A minibinder against a DMP19 C-terminal domain-containing protein

The binder covered a mostly helical surface of the DNA mimic protein DMP19 C-terminal domain-containing protein from Actinoplanes. Leucines, a tryptophan and small residues made much of this patch nonpolar, with asparagines and acidic side chains alongside. All structures and binding outcomes here were computed, not measured.

Target sequence: MNVIDAVWKRACGHQGGGVGDRHLSALLLVHGAMLNGGAGTAVVGFDPAELRAAVEACEYFGLNGLASLFREIPAAAASADDEERLNAAFQDMDPDGLMVPAAFEDRYAATPEDFDPVAKRRFGRGER

Starting binder sequence: MEFNEKEQKIFDEIMEEVKKRGIKKPKDVFKVIREVMKKHNYQKDFNFFQVAFRAGFRYIKEQR

Predicted starting complex, target first:
Amino acid sequence: MNVIDAVWKRACGHQGGGVGDRHLSALLLVHGAMLNGGAGTAVVGFDPAELRAAVEACEYFGLNGLASLFREIPAAAASADDEERLNAAFQDMDPDGLMVPAAFEDRYAATPEDFDPVAKRRFGRGER
Amino acid sequence: MEFNEKEQKIFDEIMEEVKKRGIKKPKDVFKVIREVMKKHNYQKDFNFFQVAFRAGFRYIKEQR
């Protein structure tokens, strides 16, 4: 079992109390909306507090460009030109959707204590 | 992540399509996920989207 996948999946269920877990949950939610339907979907799908939490999560993971983009999501509510601009910027920044997985893996490797422990009974069994 | 019965059905359908289409690139996993979730009128569950993406991504990497 890959620990990184377990932490990711846990964050999608809003499980885990570490500061890293909470940031990951906030980030994946809004990022998922951007991947699925773009800025127009994100702007109607979340409260300002949820969008702000996603911006802070981007900063936690060192994704300053994505943080700036997420900060502008509210503009999509009032302007189709802004919605289209933000979608194009998002596609340019992360065309394959891999930037967030990589940033998560880097942060987990750097500060694993920020995330709740993963149950390792299967990892510690049998073979060294 | 624990899925309810509907989510498990949708997830299994996504994984079956990824295999059936011979998806090789992670970006194409997004496409399959969007199509299947839209088919089941489930497109607003962004957490489920992210779980499915990670599973499809993992599957493709392990085929190599």

The binder's third helix made most of the starting contacts, running from F46, against target G32 and A33, to R54 and R58, near target D5. Its second helix reached target L35, N36 and L98. Each variant was built on the working design, the best so far, and compared with it.

1. With R to W at positions 54 and 58, predicted affinity fell. Both arginines had formed salt bridges with target D5, and R54 also with target E105. The variant could not be placed reliably on the target. Losing both positive charges beside acidic residues was a plausible cause, as was the added bulk.

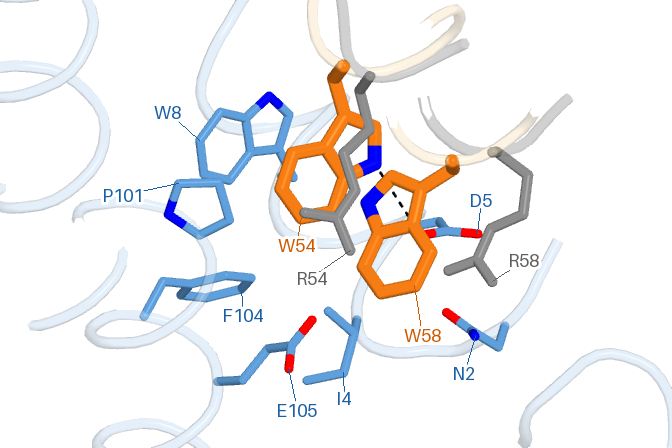
R to W at positions 54 and 58 near target D5, W8 and E105, with old side chains gray, new ones orange and target residues blue. Here and below, any dashes link polar atoms that lie close in one sampled model; the text follows the consensus of the predictions, so the two can differ.

2. After R to V at position 34 and F to Q at position 53, the binder showed a loss in predicted affinity. R34 had hydrogen-bonded to the backbone of target L35, and F53 had rested against target P101. No dependable complex emerged. Valine's side chain cannot make that bond and glutamine offers less nonpolar surface, so either could have contributed.

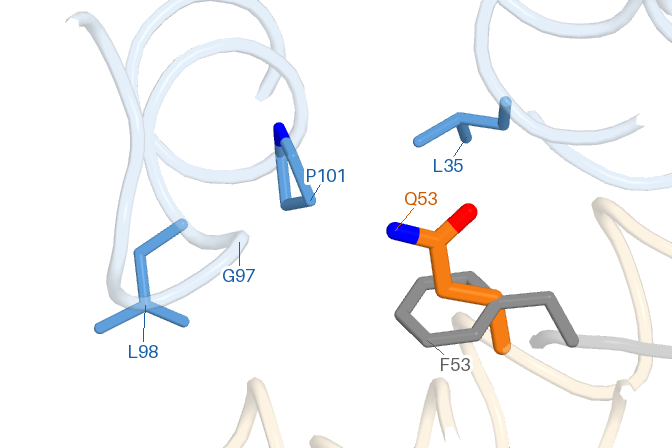
F to Q at position 53 near target L35, G97, L98 and P101.

3. Binding was modelled for R to M at position 34 with R to Y at position 54, and the pair hurt it. The binder's placement became uncertain. Methionine presumably gave up the hydrogen bond to target L35, and tyrosine could not replace the salt bridges to target D5 and E105, but these costs could not be separated.

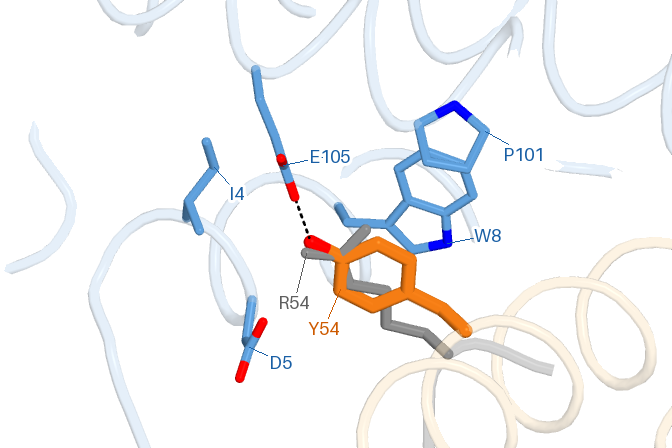
R to Y at position 54 near target D5, W8 and E105.

4. For the variant with K to R at position 27 and F to L at position 46, predicted binding was essentially unchanged. R27 reached target Q91, P95 and D96, where lysine had only grazed D96. The smaller L46 kept target A33 and N36 but lost target G32, T41 and F46. Gain and loss may have cancelled, and neither mutation was kept.

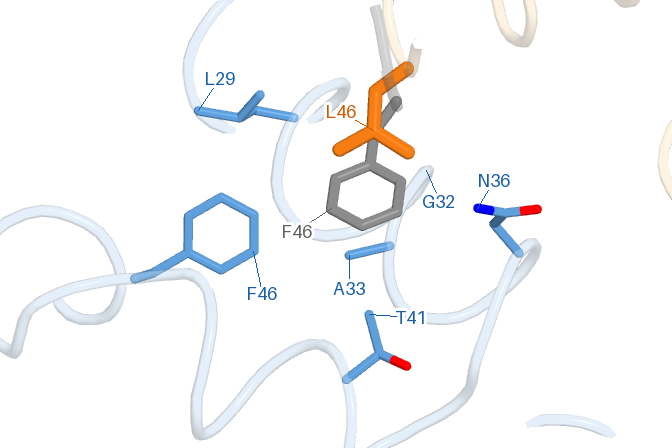
F to L at position 46 near target G32, A33, N36 and F46.

5. F to Y at position 46 with F to L at position 57 sent predicted affinity sharply up. Y46 touched the same target residues as the phenylalanine. L57 settled against target L98 and P101, whereas F57 had only brushed L98, and binder F53 gained target L35. Leucine may have fitted this nonpolar patch better, though the pairing left the credit open. This became the working design.

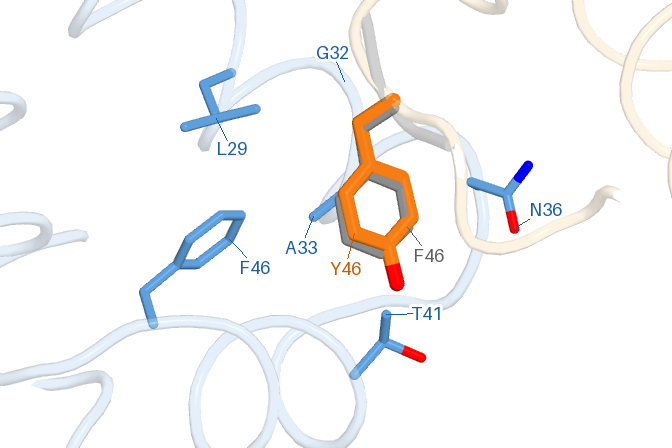
F to Y at position 46 near target G32, A33, N36 and T41.

6. With M to D at position 1 and F to A at position 49, computed affinity stayed about where it was. The binder lost M1's packing against target C12 and most of F49's against target L35 and N36. New hydrogen bonds, from binder K27 and N47 to the backbones of target D96 and C12 respectively, may have compensated. The working design stood.

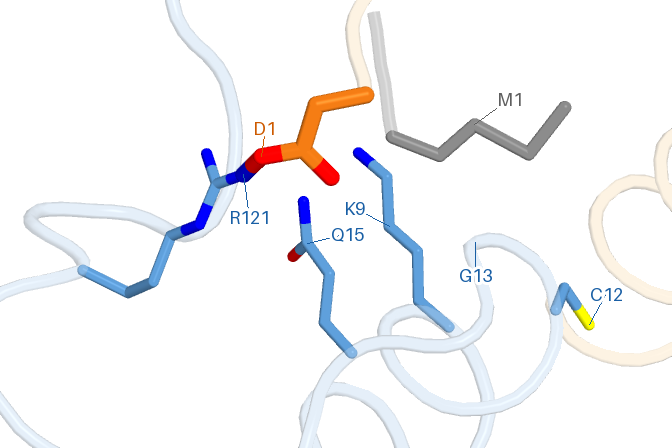
M to D at position 1 near target K9, C12 and Q15.

7. After Y to F at position 46 and R to Q at position 64, the binder showed a gain in predicted affinity. The restored phenylalanine kept the tyrosine's contacts and added target L29, suggesting that this largely nonpolar site had no need of a hydroxyl. Position 64 made no lasting target contact in either form, though a charge effect remained possible. Both mutations were carried forward.

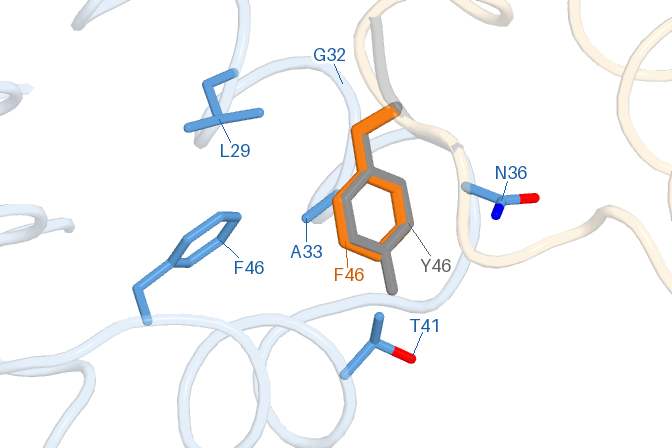
Y to F at position 46 near target L29, G32, A33 and N36.

8. Binding was modelled for R to E at position 34 with R to Y at position 58, which hurt it badly. R34 had bonded to the backbone of target L35, while R58 had touched target N2 and paired with D5. No trustworthy arrangement was found, perhaps because glutamate could not donate that hydrogen bond and tyrosine lacked the charge for a salt bridge.

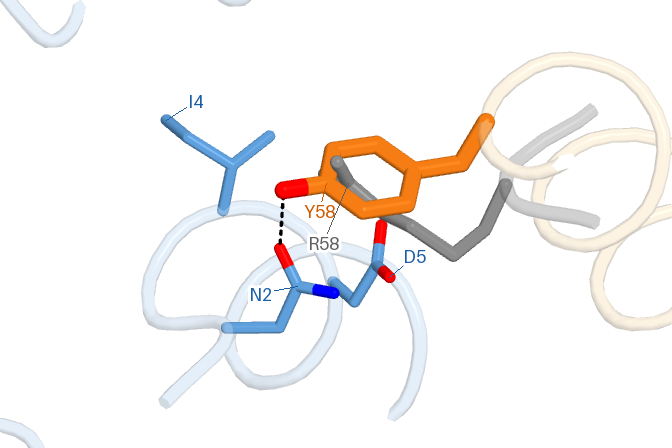
R to Y at position 58 near target N2, I4 and D5.

9. For the variant with K to Y at position 27 and F to W at position 46, predicted binding deteriorated greatly. K27 had only skimmed target P95 and D96, whereas binder F46 had nestled against the target helix bearing G32 and A33. Tryptophan may have been too large there, but without a reliable complex the tyrosine could not be excluded as the cause.

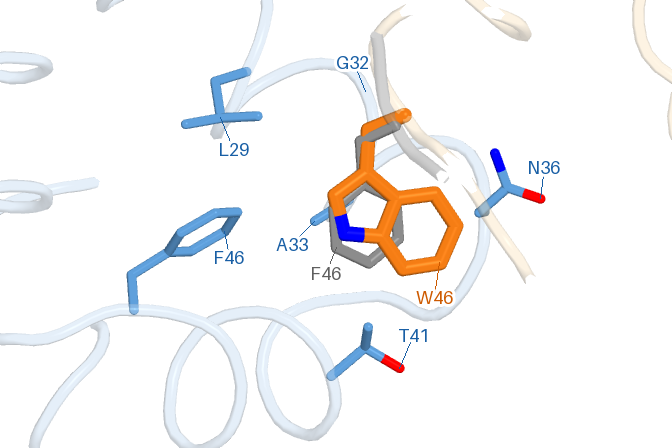
F to W at position 46 near target L29, G32, A33 and T41.

10. M to Y at position 1 with R to K at position 58 sent predicted affinity far down. Y1 kept target C12 and G13 and added K9. K58 preserved the salt bridge to target D5 but lost N2, while binder V51 and L57 lost target K9 and P101 respectively. The third helix may have shifted, although these modest changes hardly explained so large a drop.

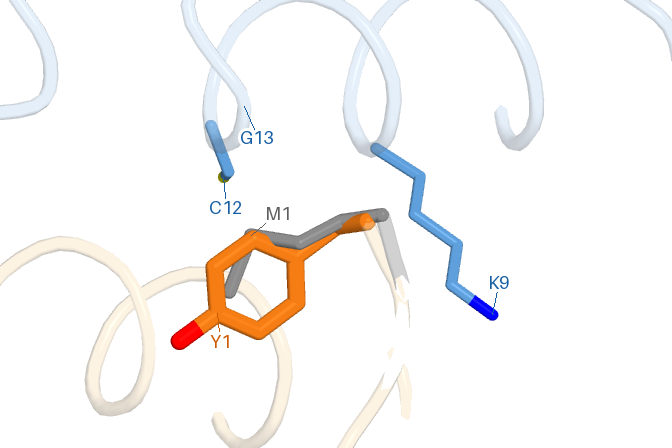
M to Y at position 1 near target K9, C12 and G13.

11. With P to W at position 26 and R to Q at position 58, predicted affinity fell steeply. P26, in the second helix, had lain against target D96 and L98. The variant had no convincing bound position. A bulky ring may have crowded that contact, and neutral glutamine could not have kept the salt bridge to target D5.

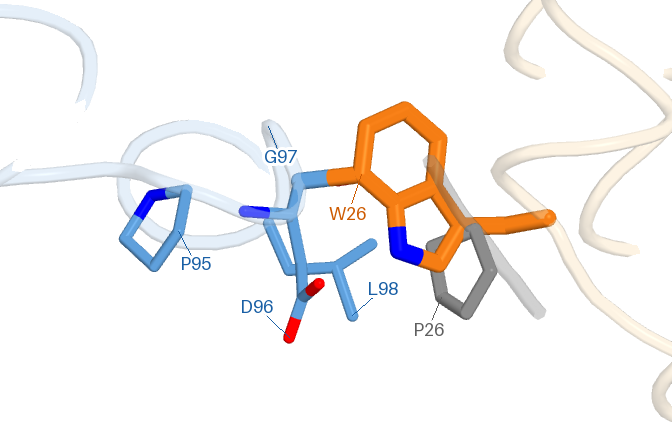
P to W at position 26 near target P95, D96 and L98.

12. After F to Q at position 46 and L to M at position 57, the binder showed a large loss in computed affinity. Q46 touched target A33 and hydrogen-bonded to N36 but surrendered the ring's other contacts. M57 still met target L98 and P101, and binder R58 lost target N2. Since leucine had been tolerated at 46 with similarly reduced packing, polarity may have mattered more than size, though methionine could also have contributed.

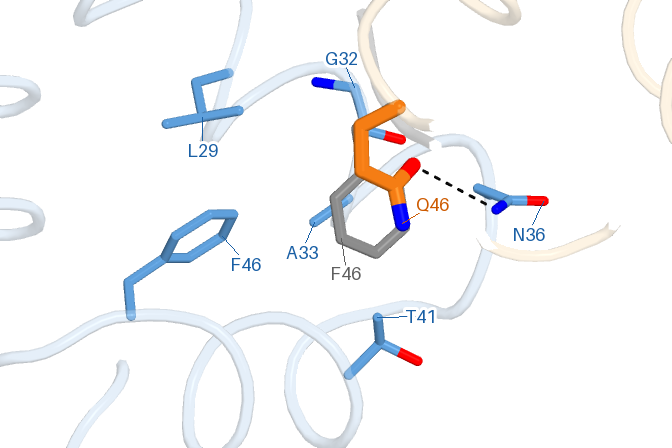
F to Q at position 46 near target A33, N36, T41 and F46.

13. Binding was modelled for E to Q at position 7 with F to L at position 30, and the pair helped it. Position 7, in the first helix, had no persistent target contact before or after. L30 kept target L35 while giving up the phenylalanine's contacts with target D96 and G97. The contacts did not explain the gain; removing a negative charge from a binder facing acidic residues was one possibility. Both mutations entered the working design.

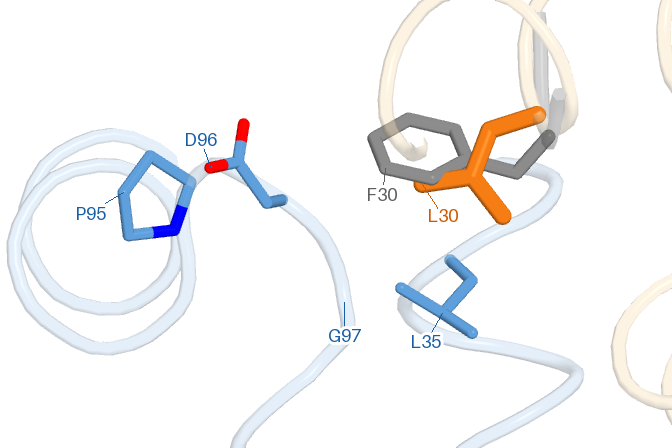
F to L at position 30 near target L35, D96 and G97.

14. For the variant with V to H at position 51 and R to W at position 54, predicted binding held roughly steady. H51 kept the valine's contacts with target K9 and C12. W54 lost the salt bridges to target D5 and E105 but hydrogen-bonded to D5 and spread across target I4, W8, P101 and F104. Packing apparently could stand in for charge here, with binder R58 still present. Neither mutation was retained.

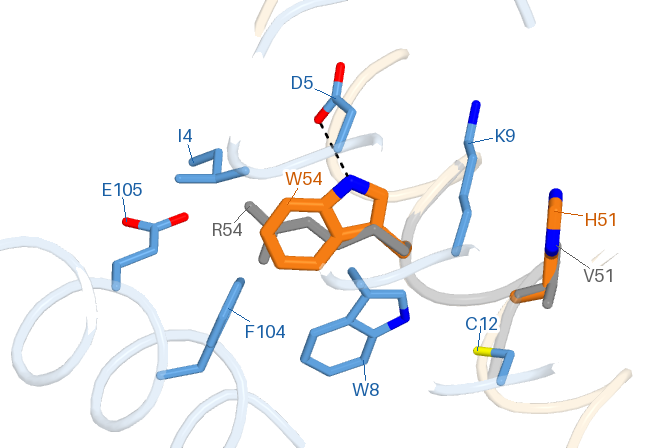
V to H at position 51 and R to W at position 54 near target D5, W8, C12 and F104.

15. F to T at position 53 with R to T at position 58 brought predicted affinity sharply down. F53 had covered target L35 and G97, which the short threonine no longer held. T58 still reached target D5, but through a hydrogen bond instead of a salt bridge, and lost target N2. Both the missing nonpolar cover and the missing charge may have counted.

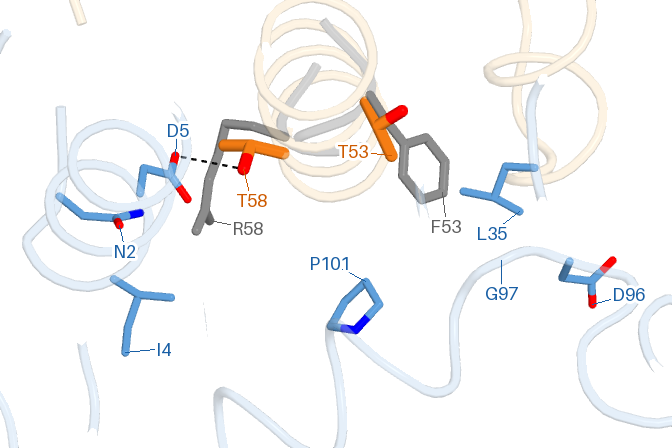
F to T at position 53 and R to T at position 58 near target N2, D5, L35 and G97.

16. With M to T at position 1 and Q to V at position 43, predicted affinity remained about level. T1 kept target G13 and lost C12. Position 43, in a loop, hydrogen-bonded to target N36 through its own backbone, which probably explained why valine could preserve the bond. The working design was left unchanged.

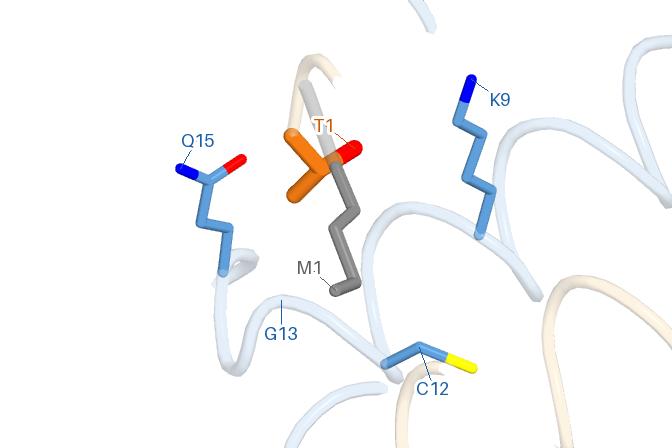
M to T at position 1 near target C12 and G13.

Variant 13 was the best design overall, with predicted binding far better than the start. Its net mutations were E to Q at position 7, F to L at positions 30 and 57, and R to Q at position 64.

Final binder sequence: MEFNEKQQKIFDEIMEEVKKRGIKKPKDVLKVIREVMKKHNYQKDFNFFQVAFRAGLRYIKEQQ

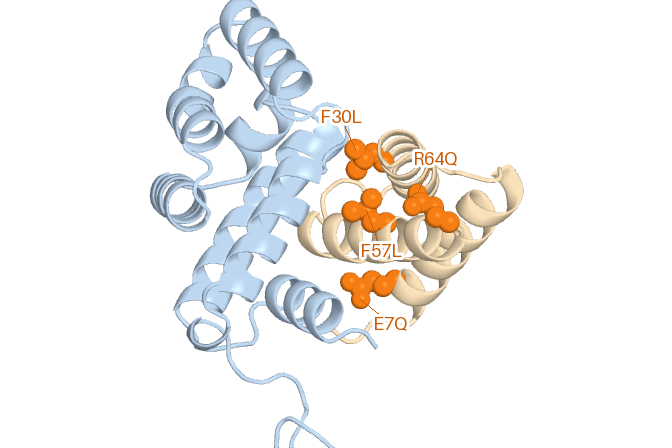
The final complex, with the target pale blue, the binder pale orange and side chains differing from the start as orange spheres.

The predictions favored a binder whose third helix carried the interface: phenylalanine at 46 over target G32 and A33, a large nonpolar side chain at 53 against target L35, leucine at 57 against target L98 and P101, and arginine at 58 beside target D5. Binder Q50, never varied, hydrogen-bonded to target W8, L28 and H31. On the second helix, the favored set was a compact P26, L30 against target L35, and R34 bonding to that residue's backbone. Positions 1, 43, 49 and 51 allowed some change, and 54 accommodated arginine or, in one setting, tryptophan.

The predictions argued against tryptophan or glutamine at 46, polar residues at 53, bulk at 26 and replacing R34. Because mutations came in pairs, these preferences remained inferences. The most consistent was to keep R58: every variant that replaced it, even with lysine, was predicted to bind worse.